# Designing a small binder for a lactococcin 972 family bacteriocin

A tyrosine stood out from the strands that formed this site, offering its broad aromatic ring to the binder's first helix. It belonged to the target, a lactococcin 972 family bacteriocin from Bacillota, and the binder was a miniprotein of 79 residues. The structures and binding effects described here, however plausible, were computed predictions and not measurements.

Target sequence: MDNYNGLVRSEVLDQPSTQDGTALRKITSGSKDGGYWIRGTNSTKVISKYKHYKKAGRASVVNKYGEYRDGGWKKAGVFSSAQVRKTSSGNKAYYDHK

Starting binder sequence: VSLLVRDMAEAFVIMLENGGMDNPHFELPDLRAREEVRRFYRYMKGSSLSRATKKRMARRFFSVLMKRLEKEKKEKALQ

Structure prediction before any mutation:
């Protein structure tokens, strides 16, 4: 049985379609649910990093082919981190806390 | 504030390492603050400073920014 605790947050990541390489990548960060979440894409990877300030936190990613990477549960204050190869669409980043 | 600022600085350096001259996106409450971050990012992206120096400078930048935003929020609450 997977160690899923019931709360999964997601954001569908935009894939830039500009011909200017300087605008192909977008990483977003900010406070989320009592933690801090960093997520997005670079030129090759989908990235999710999450920590909760008081609870365990977990980050994961998936691409359109279902390739899933799980950063695992980390204790309060420690970033969980995951990355997987980026696809043209369907890249998702998740965080969780318990 | 110092825990959040530390994480913002870490995120900022991650963006510098993983992006071109694109627009970093910090979830901040006001557009002026977001624009200040973008200008700082462009400056830091074009510099030859070490990763450690960039992280230290980013921490100072976000510390000042977040203290200002916090002060403005308190002033609004006082009318």
């Amino acid at each position: 049985m997977d160690n899923y605790n019931g709360l999964v947050r997601s954001e569908v990541l935009d894939q830039p379609s500009t011909q200017d390489g300087t605008a192909l990548r977008k990483i977003t960060s900010g406070s989320k649910d009592g933690g801090y979440w960093i997520r997005g894409t670079n030129s090759t990877k989908v990235i999710s990093k999450y920590k909760h300030y008081k609870k365990a936190g977990r980050a994961s990613v998936v691409n359109k082919y279902g390739e899933y990477r799980d950063g695992g549960w980390k204790k309060a204050g420690v970033f969980s981190s995951a990355q997987v190869r980026k696809t043209s669409s369907g890249n998702k980043a998740y965080y969780d806390h318990k | 504030v110092s825990l959040l600022v530390r994480d913002m600085a870490e995120a900022f350096v991650i963006m510098l390492e993983n992006g071109g001259m694109d627009n970093p996106h910090f979830e901040l409450p006001d557009l002026r603050a977001r624009e200040e971050v973008r200008r700082f990012y462009r400056y830091m992206k074009g510099s030859s400073l070490s990763r450690a120096t960039k992280k230290r400078m980013a921490r100072r930048f976000f510390s000042v920014l977040m203290k200002r935003l916090e002060k403005e929020k308190k002033e609004k609450a006082l009318q």

In the starting model, binder Leu4, Asp7 and Met8 gathered around that tyrosine, target Tyr36. Asp7 also formed a salt bridge with target Lys51 and a hydrogen bond to Tyr53. Farther along the helix, binder Ala11, Ile14, Met15 and Asn18 lay against target Ile38, Lys49, Ile27 and Asn42. The binder then turned into a short strand beside target Lys26 to Ser29. Each variant was made from the best design so far, called the baseline, and compared with it.

Variant 1. The p.Met8Arg variant was predicted to bind the target less tightly than the baseline. Binder Met8, in the first helix, had rested its flexible, nonpolar side chain on target Tyr36. The arginine variant gave no trustworthy pose, so its contacts were unknown. A positive charge may have been unwelcome on a surface already rich in lysine and arginine. Met8 stayed.

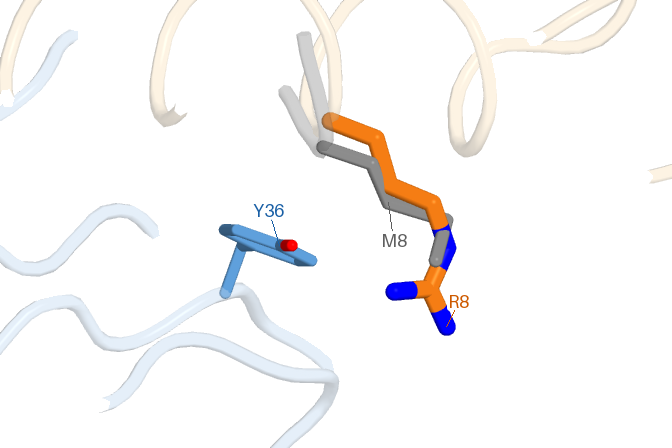
The p.Met8Arg substitution beside target Tyr36, with the old side chain in gray, the new one in orange and the target residue in blue. Each close-up shows one of several predicted models, with close polar atoms joined by dashes; the description keeps to bonds found in a majority of the models.

Variant 2. Within the binder, p.Asp22Trp left the predicted affinity about the same. Binder Asp22, in the loop after the helix, had only grazed target Arg25, and tryptophan did likewise. Elsewhere, binder Glu27 settled against target Ser29. The large ring apparently found little surface to cover, and Asp22 was retained.

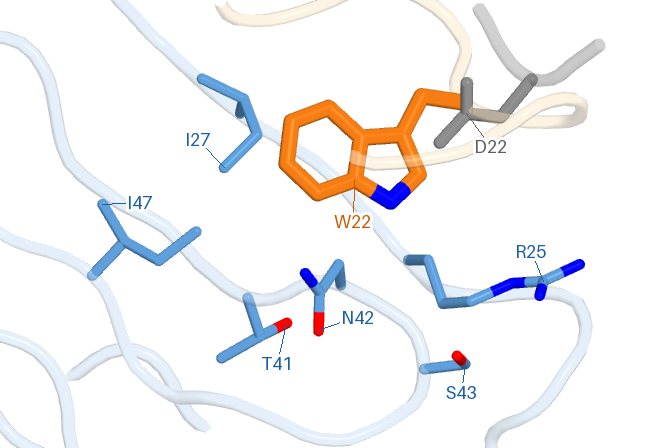
The p.Asp22Trp substitution near target Arg25, Ile27 and Asn42, with the old binder overlaid on the new pose.

Variant 3. The computed effect of p.Met8Leu on binding was detrimental. As with arginine, the binder could not be placed with confidence once the methionine against target Tyr36 was replaced. Leucine is also nonpolar, so charge could not account for both results. Methionine's slender, unbranched shape may have mattered, although no reliable pose could confirm this. The baseline stood.

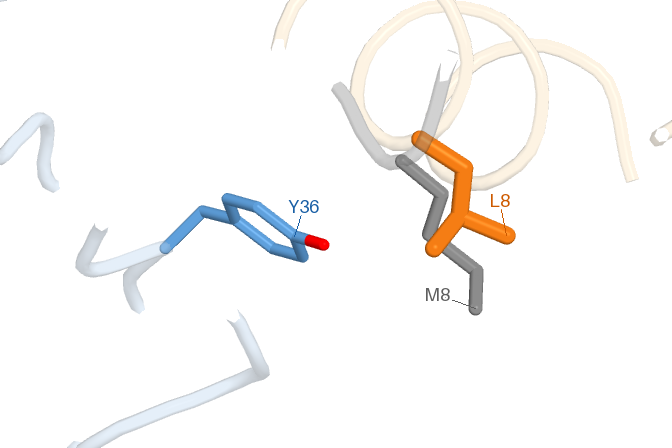
The p.Met8Leu substitution beside target Tyr36.

Variant 4. Bearing p.His25Arg, the binder was expected to bind with essentially unchanged strength. Binder His25, in the short strand, had touched target Lys26 and Thr28 and shared a backbone hydrogen bond with Ser29. Arginine preserved these contacts and extended the backbone pairing to target Ile27, but it put a positive charge close to Lys26. The gain and the repulsion may have cancelled. The substitution was not kept.

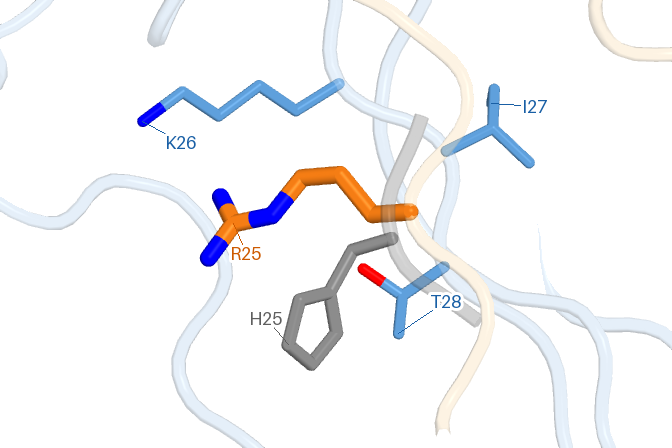
The p.His25Arg substitution near target Lys26, Ile27 and Thr28.

Variant 5. The modeled complex suggested that p.His25Asn tightened binding relative to the baseline. Asparagine gave up histidine's contact with target Lys26 while keeping the Thr28 contact and the backbone bond to Ser29. Binder Ile14 also reached target Ile38, and binder Glu27 met Ser29. A compact, neutral amide plausibly let the neighboring residues seat better. This variant became the baseline.

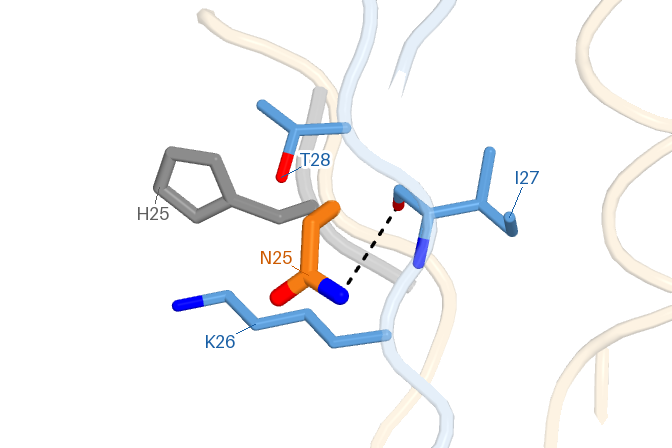
The p.His25Asn substitution near target Lys26, Ile27 and Thr28.

Variant 6. The p.Asn25Tyr variant was predicted to bind much less tightly than the baseline. Tyrosine retained asparagine's contacts with target Thr28 and Ser29, and added packing on Lys26 and a backbone bond to Ile27. At the helix, binder Asp7 lost touch with target Phe79. These changes did not explain so large a drop, since arginine had made similar local contacts without penalty. A large, rigid ring may have been harder to accommodate than a flexible chain. Asn25 remained.

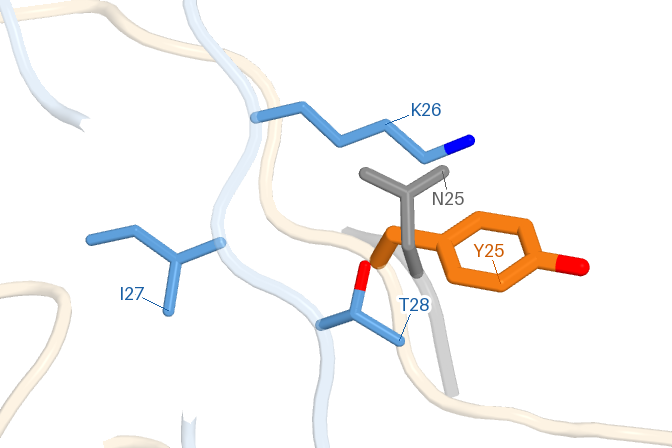
The p.Asn25Tyr substitution near target Lys26, Ile27 and Thr28.

Variant 7. The p.Phe26Trp change sharply decreased the binder's predicted affinity. Binder Phe26, just past the strand, had only brushed target Ser29 and Tyr36, and tryptophan did no more. Binder Ala11 and Met21 gained contacts with target Tyr36 and Ile27, respectively, but binder Glu27 lost its salt bridge to target Lys32 and Asp7 left Phe79. The bigger ring perhaps disturbed the binder's own packing. It was discarded.

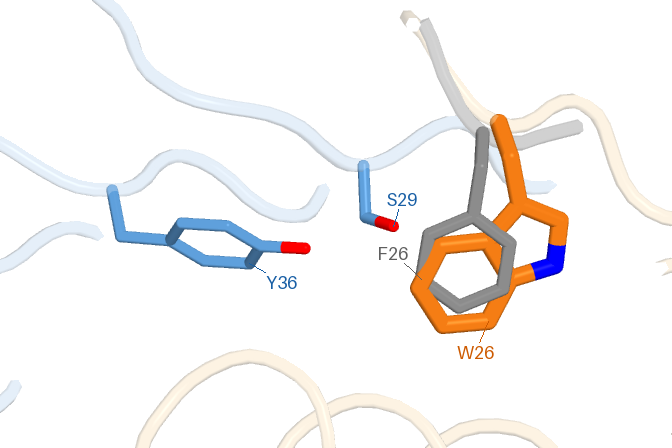
The p.Phe26Trp substitution near target Ser29 and Tyr36.

Variant 8. The effect of p.Met21Val on modeled binding was favorable. Binder Met21, in the loop before the strand, had made no lasting contact with the target, whereas valine nestled against target Ile27 and Asn42. Next door, binder Asp22 gained a backbone hydrogen bond and a salt bridge with target Arg25, though binder Ile14 slipped off Ile38. The short, branched side chain probably helped the loop lie close to the target. Val21 joined Asn25 in the baseline.

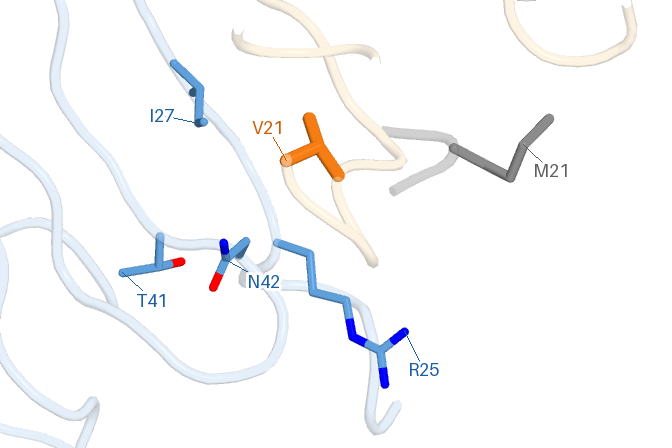
The p.Met21Val substitution near target Arg25, Ile27 and Asn42, with the old binder superimposed on the new pose.

Variant 9. With p.Pro29Lys, the binder was predicted to bind more strongly. Neither proline nor lysine at this loop position touched the target consistently, and binder Glu27 actually lost its backbone bond and packing with target Ser29. The contacts therefore did not explain the gain. Removing proline's backbone constraint may have relaxed the loop. Lys29 was carried forward.

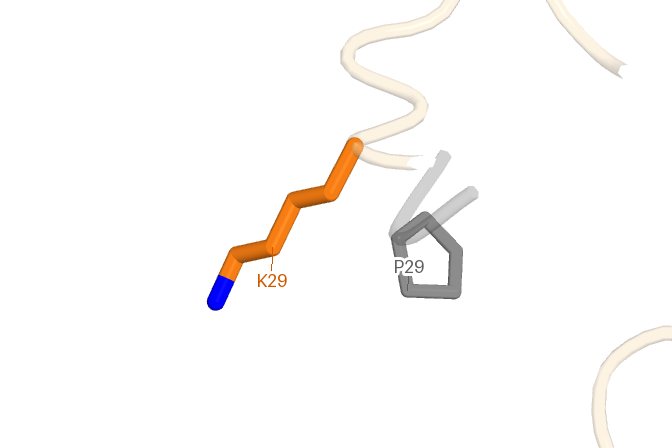
The p.Pro29Lys substitution, with no target residue near enough to be drawn.

Variant 10. The model indicated that p.Phe26Leu loosened binding. Like phenylalanine, leucine scarcely reached target Ser29 and Tyr36. Binder Asp7 and Glu27 regained contact with target Phe79 and Ser29, but backbone bonds disappeared between binder Asp22 and Asn23 and target Arg25, and between binder Asn25 and target Ile27. With both a smaller and a larger replacement faring worse, Phe26 seemed to be a closely fitted support for the binder's strand. It stayed.

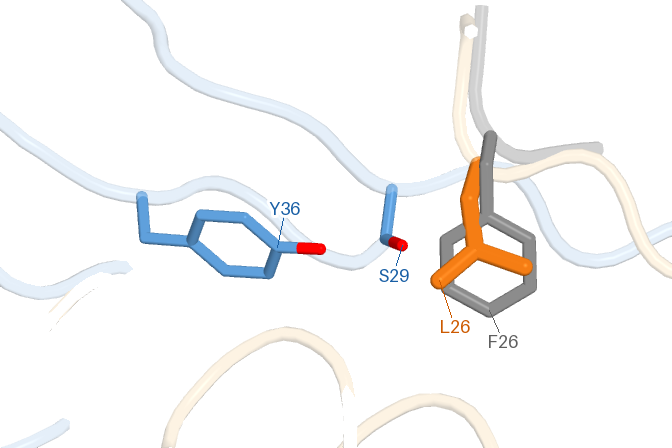
The p.Phe26Leu substitution near target Ser29 and Tyr36.

Variant 11. The p.Val21Leu variant was expected to bind less tightly than the baseline. Binder Val21 had sat against target Ile27, but leucine, like the original methionine, found no stable contact. Binder Gly20 and Asp22 lost their bonds to target Arg25, including the salt bridge, while Asp7 and Met15 picked up contacts with target Phe79 and Thr28. Valine's compact shape appeared to matter more than nonpolar character alone, and it was retained.

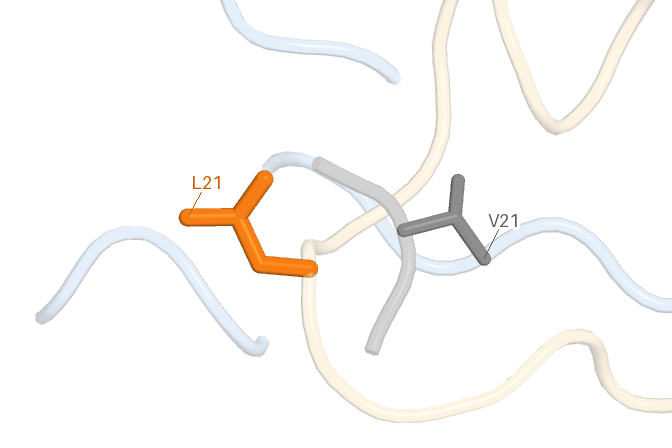
The p.Val21Leu substitution, with the old binder overlaid on the new pose and no target residue within drawing range.

Variant 12. Introduced into the baseline that now carried Val21 and Lys29, p.Phe26Trp greatly decreased the computed affinity. Both rings again made only glancing contact with target Ser29 and Tyr36. The sole other change was that binder Asp7 touched target Phe79, so the contacts offered no explanation. Phe26 was kept.

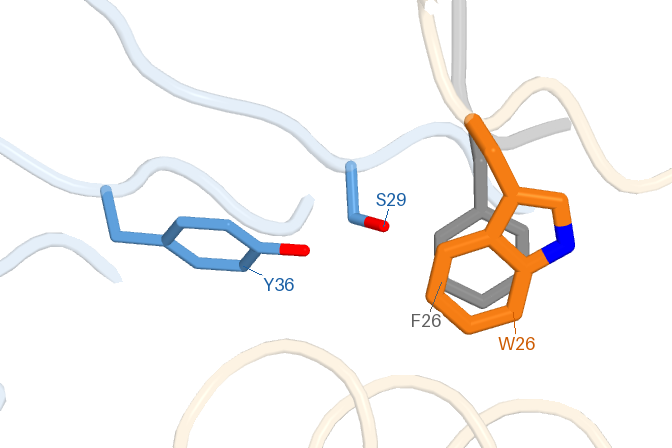
The p.Phe26Trp substitution beside target Ser29 and Tyr36.

Variant 13. The predicted effect of p.Asn23Gly was strongly detrimental. Binder Asn23, in the strand, had paired its backbone with target Arg25 and leaned on Lys26, and glycine did neither. Binder Gly20 and Asp22 also lost backbone bonds to Arg25, and Val21 came away from target Ile27. New contacts from binder Glu27 to target Ser29 and Gly30 did not compensate. Glycine is flexible and favors strands poorly, so it probably let this segment fray. Asn23 stayed.

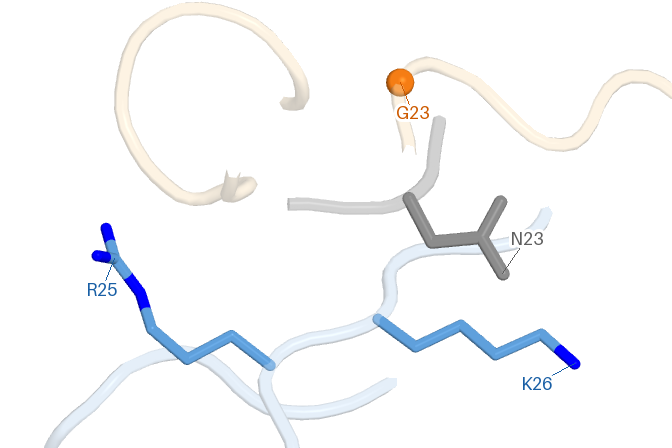
The p.Asn23Gly substitution near target Arg25 and Lys26.

Variant 14. Carrying p.Asn18Ser, the binder was predicted to hold the target more strongly. Binder Asn18, at the end of the helix, had packed against target Ile27 and Asn42 and hydrogen-bonded to Asn42. Serine shed the packing but made a backbone hydrogen bond to Asn42, and binder Gly19 began hydrogen bonding with target Ser43. The smaller side chain likely allowed the turn to approach this target loop. Ser18 entered the baseline.

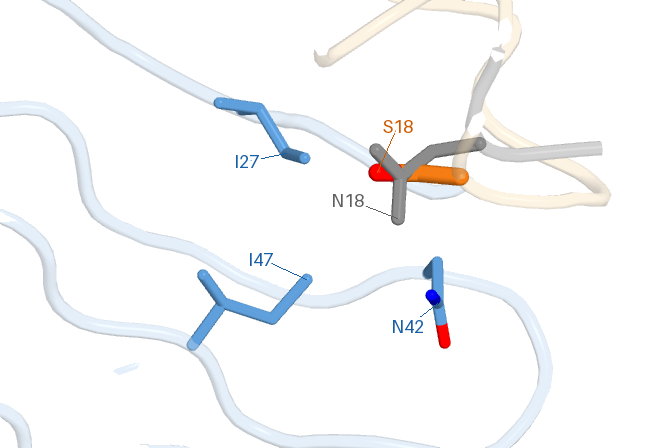
The p.Asn18Ser substitution near target Ile27, Asn42 and Ile47.

Variant 15. The modeled complex suggested that p.Gly20Ile loosened binding considerably. Binder Gly20, in the turn, had made a backbone hydrogen bond to target Arg25. Isoleucine replaced that bond with side-chain packing, and binder Gly19 lost its hold on target Ser43. Glycine can adopt backbone angles that a branched residue cannot, and the turn may have needed them. The baseline was unchanged.

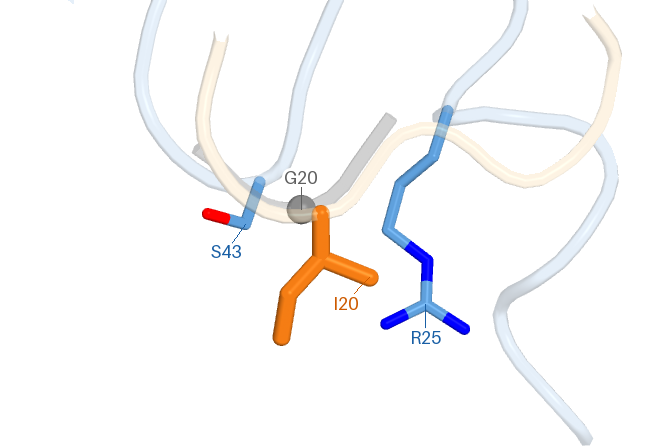
The p.Gly20Ile substitution near target Arg25 and Ser43.

Variant 16. Built on the Ser18 baseline, the p.Phe26Trp variant was predicted to bind far less tightly. Contact with target Ser29 and Tyr36 remained marginal. Binder Asp7 and Glu27 gained contacts with target Phe79 and Ser29, while binder Ser18 and Asn23 lost backbone bonds to target Asn42 and Ile27. The penalty recurred in each background with different contact changes, which hinted at a poor fit within the binder itself. Phe26 remained.

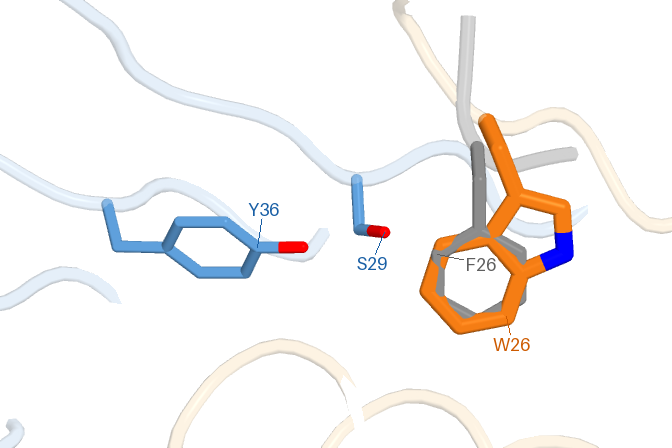
The p.Phe26Trp substitution next to target Ser29 and Tyr36.

Variant 17. The p.Gly19Ala change decreased the predicted affinity. Alanine preserved the hydrogen bonding of this binder turn position to target Ser43. On either side, however, binder Ser18 lost its bond to target Asn42, and Asp22 lost its backbone bond and salt bridge with Arg25. Binder Asp7 and Glu27 gained contacts with target Phe79 and Ser29. Even a methyl group seemed enough to shift the turn, and Gly19 was retained.

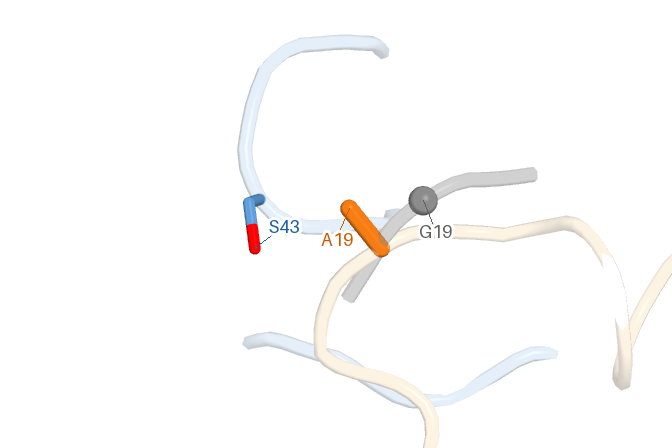
The p.Gly19Ala substitution beside target Ser43.

The best design overall was variant 14, which combined p.Asn18Ser, p.Met21Val, p.His25Asn and p.Pro29Lys. It was predicted to bind far better than the starting design, and its interface was modeled with confidence.

Final binder sequence: VSLLVRDMAEAFVIMLESGGVDNPNFELKDLRAREEVRRFYRYMKGSSLSRATKKRMARRFFSVLMKRLEKEKKEKALQ

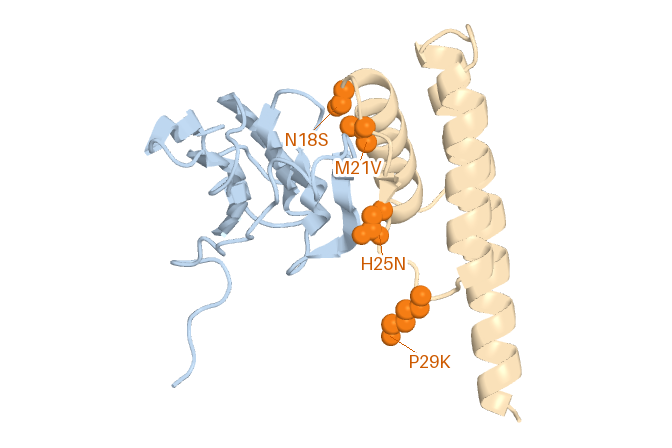
The whole final complex, with the target in pale blue, the binder in pale orange and the side chains that differ from the start as orange spheres.

For this target, the predictions favored a mostly nonpolar helix face joined by a close-fitting turn to a short strand. On the helix, binder Leu4, Asp7 and Met8 covered target Tyr36, and methionine was preferred at position 8 over arginine or leucine. Acidic Asp7 paired with target Lys51 and, with Leu3, engaged Tyr53. Binder Ala11, Ile14 and Met15 met target Ile38, Lys49 and Ile27. Of these helix positions, only position 8 was varied.

In the turn, the predictions favored small residues: Ser18 and Gly19 toward target Asn42 and Ser43, Gly20 toward Arg25, and Val21 against Ile27. In the strand, binder Asn23 and Asn25 paired their backbones with target Arg25, Ile27 and Ser29, and the neutral, compact Asn25 also hydrogen-bonded to Thr28. On the flanks, binder Asp22 and Glu27 supplied negative charges for target Arg25 and Arg39. Phenylalanine was preferred at binder position 26 and lysine over proline at 29, although neither made substantial contact with the target.

The computed results argued against side chains at binder positions 19 and 20, longer ones at 21, glycine at 23, tyrosine at 25, and leucine or especially tryptophan at 26. Added bulk never improved predicted binding at the interface, where the gains came from smaller residues that appeared to let the binder sit closer.